# Minibinder variants at the interface with a DUF1330 protein

The target was a DUF1330 domain-containing protein from Rhodobacterales.

Target sequence: MIYAIAKMSVKNPEALAQYRDVAGAALEKHGGKVATATGEFTALEGEPEMPNMAALLSFPDKEAAMAWINDPDIADVHDLRRRGGESSILLLG

Starting binder sequence: LSAYARKFLRAARRELPGSEEARRIVAVAEKYAGDPQMVRILMSAIRSVARRRGLERRLERALQ

Folding the sequences together gives this model.
């Protein structure tokens, strides 16, 4: 099992809402899950960048994560996320 | 909507009246009131708007 850190600073709340309606199914197609997500943050050390949301994603393996991000059949879901705001996803591995 | 979220959205309307960005975010939060996680994300986005406008402490006081 492998994890990814997703963060967003919201720019387009309407696009973000649409993304949330379809993101779960797009993840599930590739065995991905949202392990946890939050819109509230506490800095424990330093001055970390503070997003509006963050999620910990899980995938069975790296190949599943790569298939998810590169799947043309869900490219519109990824486009919604990118229109929703400044988005980053860092796979831990 | 939770009681806190309703208080927050009312305070945001009162304390950020000239912000079109804040109004859009509040409207979406109200439309998605049945999704508590979405509401929390959008409240965070409203705080970011308040911070950029120098109004974050004013919003915080309205919530105390």
């Amino acid at each position: 099992m492998i994890y990814a850190i997703a963060k967003m600073s919201v720019k387009n709340p309407e696009a973000l809402a649409q993304y949330r309606d379809v993101a779960g199914a797009a993840l599930e197609k590739h065995g991905g899950k949202v392990a946890t997500a939050t819109g509230e943050f506490t800095a424990l050390e330093g001055e970390p960048e503070m997003p509006n949301m963050a999620a910990l994603l899980s995938f069975p393996d790296k190949e599943a994560a790569m298939a998810w991000i590169n799947d043309p059949d869900i490219a519109d879901v990824h486009d919604l996320r990118r229109r929703g705001g400044e988005s980053s996803i860092l796979l831990l591995g | 909507l939770s009681a806190y979220a309703r208080k927050f959205l009312r305070a945001a309307r009162r304390e950020l009246p000239g912000s079109e960005e804040a109004r859009r975010i509040v409207a979406v939060a109200e439309k998605y009131a049945g999704d508590p996680q979405m509401v929390r994300i959008l409240m965070s986005a409203i705080r970011s708007v308040a911070r950029r406008r120098g109004l974050e402490r004013r919003l915080e006081r309205a919530l105390q």

All structures and effects came from computation, not from experiment.

## The interface around the target's Asn52, Pro13 and Arg20

The first edit, Ser44His, greatly worsened predicted binding relative to the starting design, which served as the initial reference. Ser44, in the binder's third helix, had hydrogen-bonded to the target's Asn52 and to the backbone of its Gly39. With histidine, the binder could not be placed reliably, suggesting that the ring was too bulky for this close polar contact.

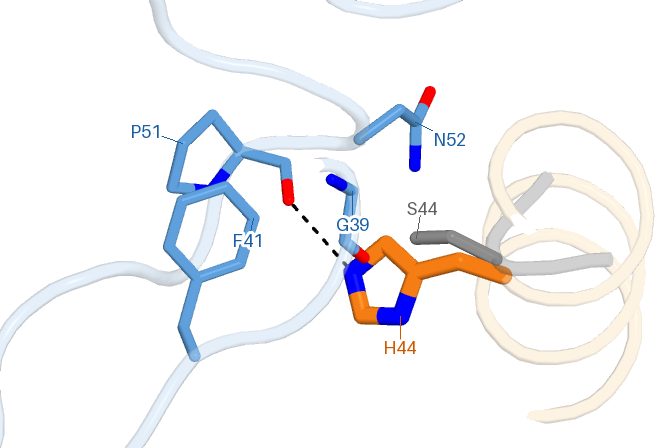
Ser44His, with the old side chain in gray, the new one in orange, and target residues Gly39, Phe41, Pro51 and Asn52 in blue. Throughout, dashed lines are the polar contacts of just the one model drawn; the text counts only contacts that most of the models share.

For Arg24Asp, in the second helix, the model expected binding to hold. Arginine had rested against the target's Pro13 and formed a salt bridge with its Glu14, whereas aspartate only grazed the proline. The binder's Lys31 now paired with Glu14 and its Leu42 met Pro13, which may have compensated. The reference was unchanged.

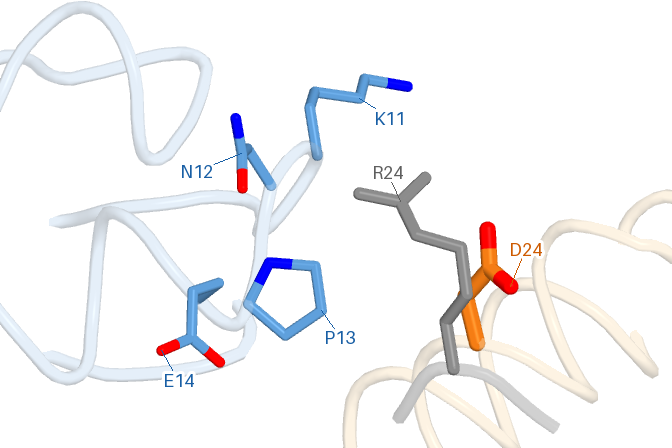
Arg24Asp beside target residues Lys11, Asn12, Pro13 and Glu14.

For the Met38Glu variant, the computed strength of binding shrank sharply. This third-helix methionine had lain against the target's Leu16, Ala17 and Arg20, and glutamate gave no dependable bound arrangement. A likely reason was the cost of stripping water from a charge on a largely nonpolar patch.

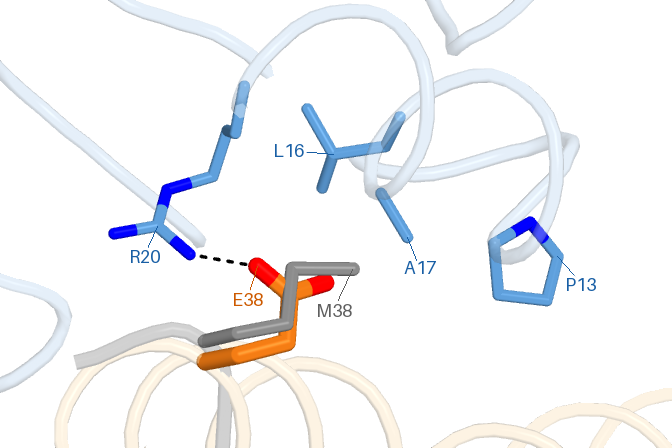
Met38Glu with target residues Pro13, Leu16, Ala17 and Arg20.

In the Asp35Ala variant, the modelled interaction with the target was weakened. Asp35, in the loop between the binder's second and third helices, had formed a salt bridge with the target's Arg20. Alanine made no lasting contact, so the missing charge pair probably accounted for the decline.

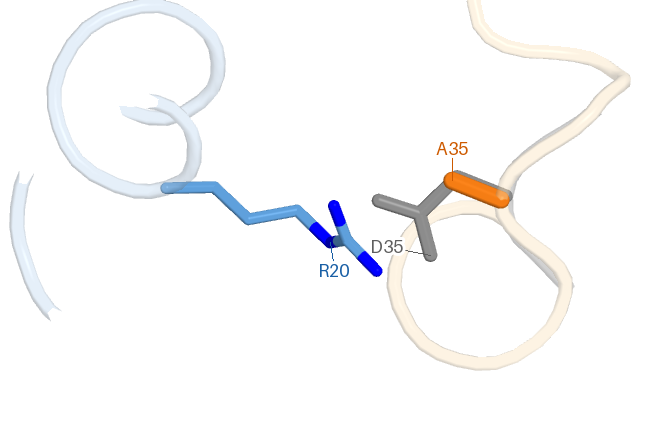
Asp35Ala and the target's Arg20.

The consequence of Ile25Lys, in the second helix, was much worse predicted binding. Isoleucine had packed against the target's Pro13, while lysine merely brushed that residue and the neighboring Val10 and Lys11. The binder's Ser44 and Ala45 also lost their packing against target Asn52 and Val10, respectively, suggesting that a charge here disturbed the wider fit.

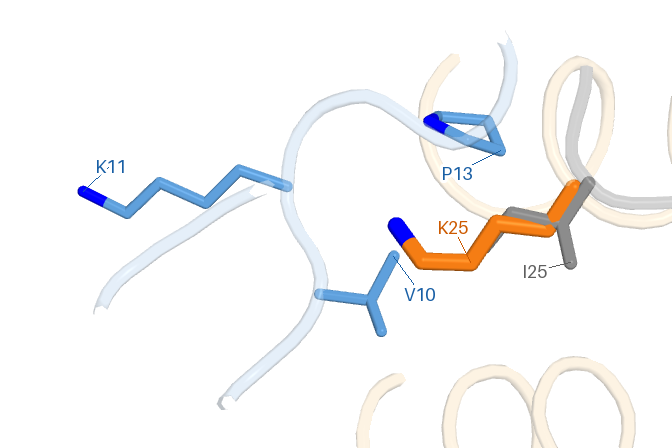
Ile25Lys near target residues Val10, Lys11 and Pro13.

For Ile25Val, binding was expected to stay about level. Valine, also branched and nonpolar but one carbon smaller, kept the contact with the target's Pro13. The extra carbon of isoleucine thus appeared dispensable, and the starting design remained the reference.

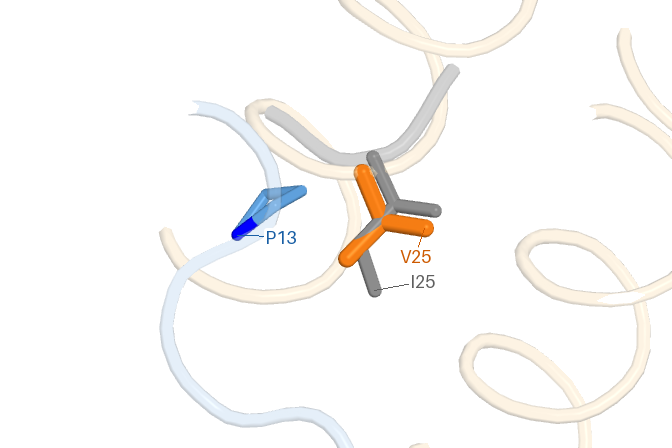
Ile25Val and the target's Pro13.

## The target's Ala37 to Glu40 segment and Arg20

For the Gln37Glu variant, the predicted strength of binding persisted. Glutamine, early in the third helix, had hydrogen-bonded to and leaned on the target's Arg20. Glutamate lay against the target's Ala37 instead, while the binder's Arg40 gained contact with target Glu40. The exchange seemed roughly even, and the edit was not retained.

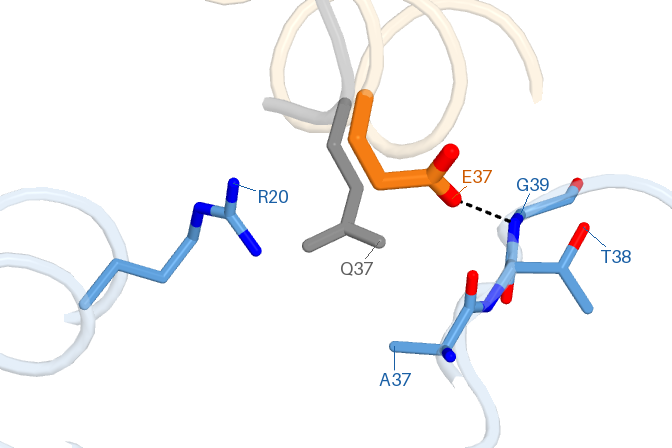
Gln37Glu with target residues Arg20, Ala37, Thr38 and Gly39.

In the Arg40Gln variant, the computed interaction was strengthened. This third-helix arginine had scarcely reached the target's Gly39 and Glu40. Glutamine packed against both and hydrogen-bonded to target Thr38 and the Gly39 backbone, and the binder's Gln37 gained contact with target Ala37. A shorter, neutral amide, able to donate and accept hydrogen bonds, apparently suited this junction of strand and loop. The variant became the reference.

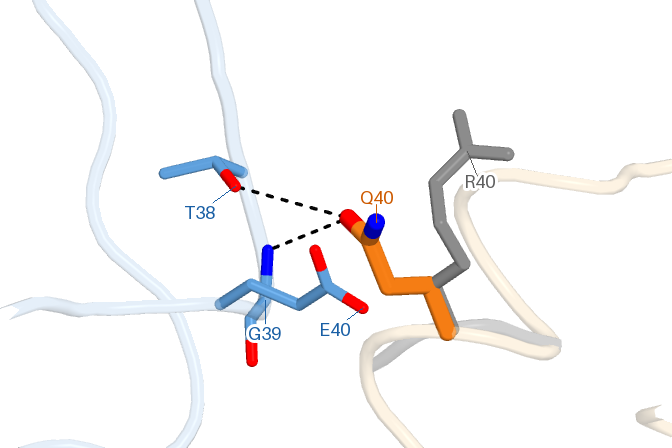
Arg40Gln with target residues Thr38, Gly39 and Glu40.

Gln37Glu was examined again on the new reference, and predicted binding held. A salt bridge replaced the hydrogen bond to the target's Arg20. Packing against target Ala37 remained, but a hydrogen bond to its backbone disappeared, perhaps offsetting the new charge pair. Glutamine stayed in the reference.

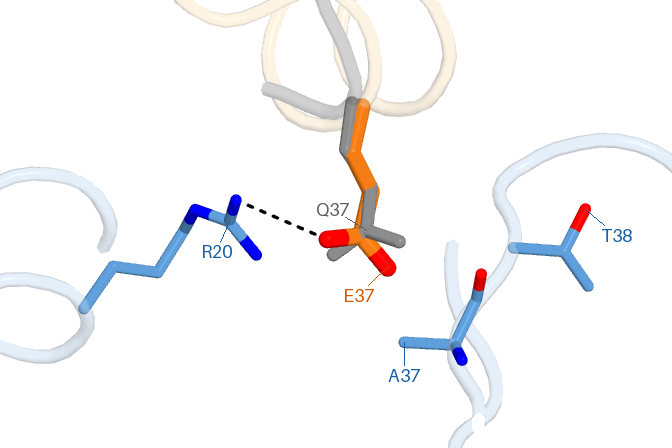
Gln37Glu beside target residues Arg20, Ala37 and Thr38.

For Met38Phe, the model expected little change in binding. Phenylalanine covered the same target residues as methionine: Leu16, Ala17 and Arg20. Taken with the glutamate result, this suggested that nonpolar character mattered more here than exact shape. The edit was not carried forward.

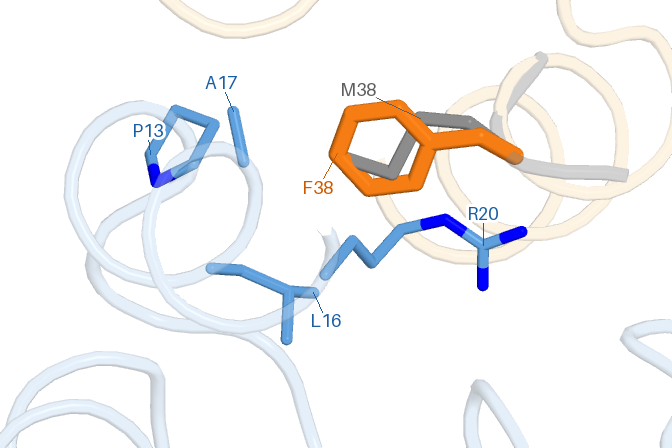
Met38Phe with target residues Pro13, Leu16, Ala17 and Arg20.

For the Gln37Leu variant, the modelled strength of binding grew. Leucine gave up glutamine's hydrogen bonds to the target's Arg20 and Ala37 backbone, but packed across Arg20, Ala37 and Thr38. This broader nonpolar contact presumably outweighed both those bonds and the loss of packing between the binder's Met38 and Arg20. Gln37Leu joined Arg40Gln in the reference.

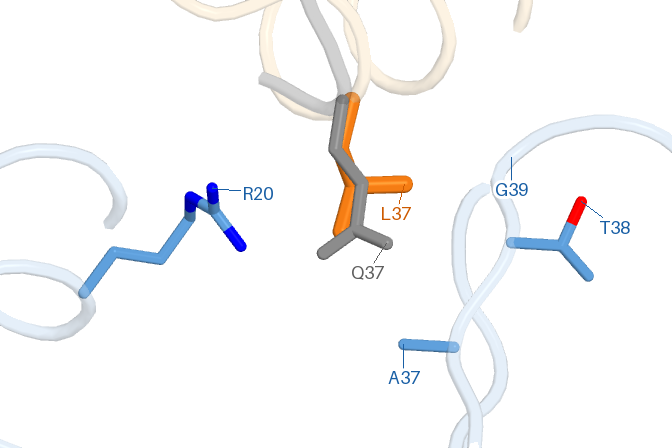
Gln37Leu among target residues Arg20, Ala37, Thr38 and Gly39.

## The target's helical face from Pro13 to Asp21

In the Tyr32Arg variant, the predicted interaction was strengthened. Tyrosine, in the second helix, had rested on the target's Ala17. Arginine kept that contact and added a salt bridge to target Asp21, the probable source of the gain, since its long chain could pack while its charged tip reached farther. The edit was added to the reference.

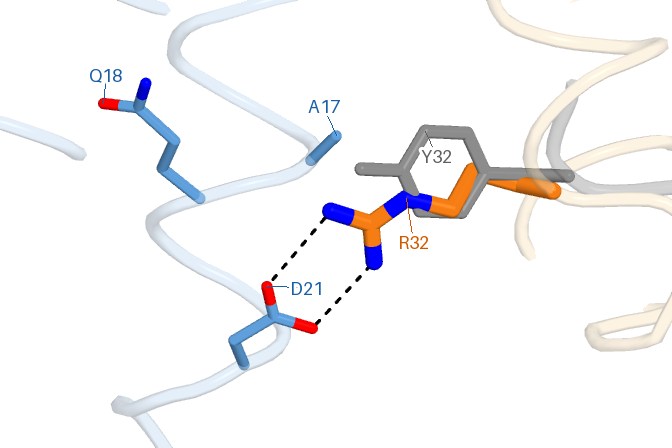
Tyr32Arg with target residues Ala17, Gln18 and Asp21.

The consequence of Val28His, one helical turn earlier, was far worse computed binding. Like valine, histidine contacted the target's Pro13 and Glu14. However, the binder's Arg24 and Ile25 lost their packing against Pro13, and Arg24 its salt bridge to Glu14, although binder Leu42 gained contact with Pro13. The larger, more polar ring may have displaced its neighbors.

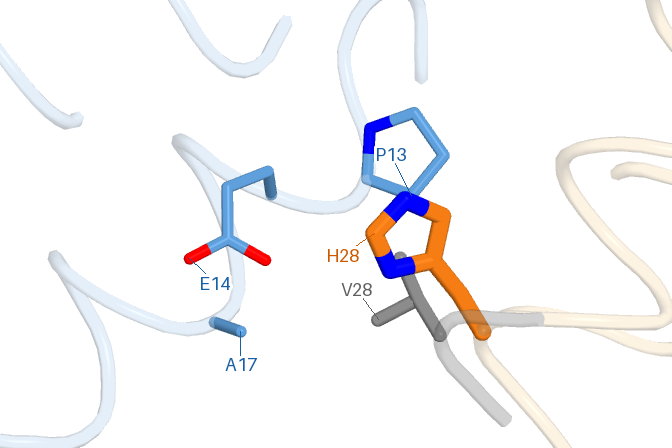
Val28His beside target residues Pro13, Glu14 and Ala17.

For Met38Asp, binding was expected to fall steeply. Methionine had covered the target's Leu16 and Ala17, and with aspartate the model found no convincing placement of the binder. As with glutamate, an acidic group seemed incompatible with this nonpolar site, despite the target's nearby Arg20.

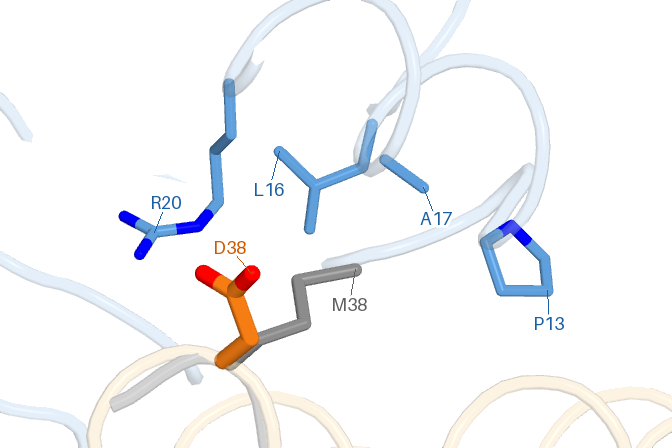
Met38Asp laid onto the reference's pose, with target residues Pro13, Leu16, Ala17 and Arg20.

## The target's Ala37, Asn52 and Pro13 sites

For the Leu37Val variant, the predicted strength of binding was about the same. Valine retained contact with the target's Ala37 but not with its Arg20 or Thr38, and the binder's Arg52 came near the like-charged target Lys11. These contacts did not explain the tolerance. Leucine remained in the reference.

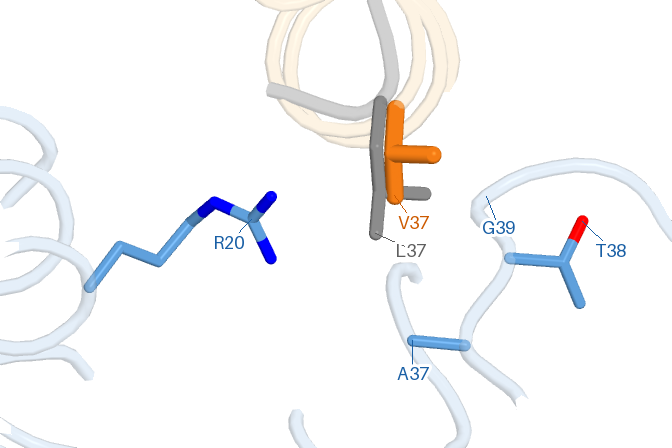
Leu37Val with target residues Arg20, Ala37, Thr38 and Gly39.

In the Ser44Tyr variant, the modelled interaction was greatly weakened. Tyrosine lay against the target's Gly39, Phe41 and Asn52, but serine's hydrogen bonds to Asn52 were gone. Together with the histidine result, this suggested that a bulky ring could not substitute for the close approach of a small polar residue.

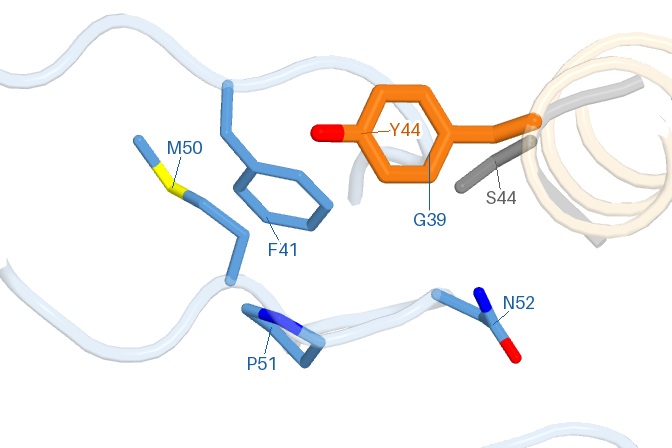
Ser44Tyr among target residues Gly39, Phe41, Met50, Pro51 and Asn52.

With Ile25Leu, predicted binding held. Leucine sat against the target's Pro13 as isoleucine and valine had, consistent with a site that accepted several aliphatic shapes but not the charge of lysine. The reference kept isoleucine.

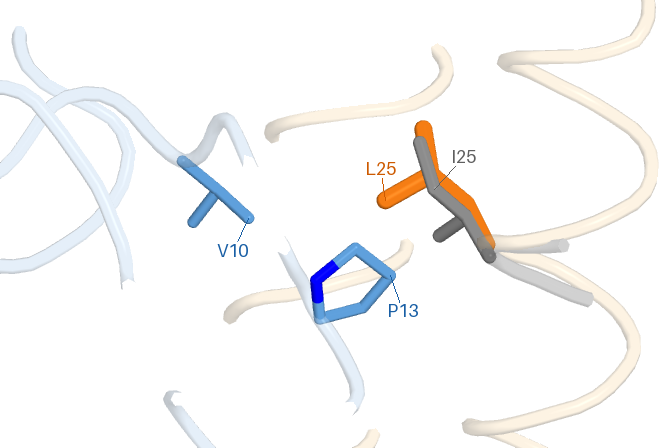
Ile25Leu near target residues Val10 and Pro13.

## The interface as a whole

The best design was Tyr32Arg/Gln37Leu/Arg40Gln. Its interface was modelled with confidence, and its predicted binding was far better than that of the starting design.

Final binder sequence: LSAYARKFLRAARRELPGSEEARRIVAVAEKRAGDPLMVQILMSAIRSVARRRGLERRLERALQ

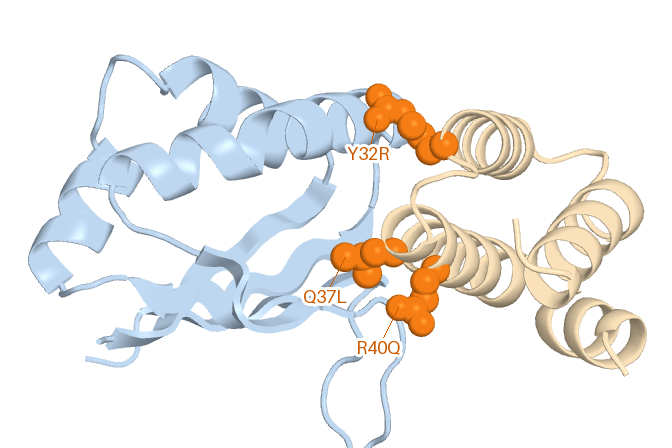
The final complex, with the target in pale blue, the binder in pale orange and the Tyr32Arg/Gln37Leu/Arg40Gln side chains as orange spheres.

Against the target's helix, the predictions favored nonpolar contacts bordered by charge pairs. Aliphatic residues at binder positions 25 and 28 covered target Pro13, and methionine or phenylalanine at 38 covered Leu16 and Ala17. The binder's Asp35 and Arg32 paired with target Arg20 and Asp21, respectively, whereas its Arg24 was replaceable.

Along the target's strands and loops, the predictions favored leucine or valine at binder position 37, glutamine at 40 for hydrogen bonds to target Thr38 through Glu40, and serine at 44 for those to Asn52. The binder's Ile41, Ala45 and Ser48 contacted target Met53, Val10 and Asn52, respectively, but were not varied. The predictions argued against removing the acid at binder position 35, and most strongly against acids at 38, lysine at 25, histidine at 28 and bulky rings at 44.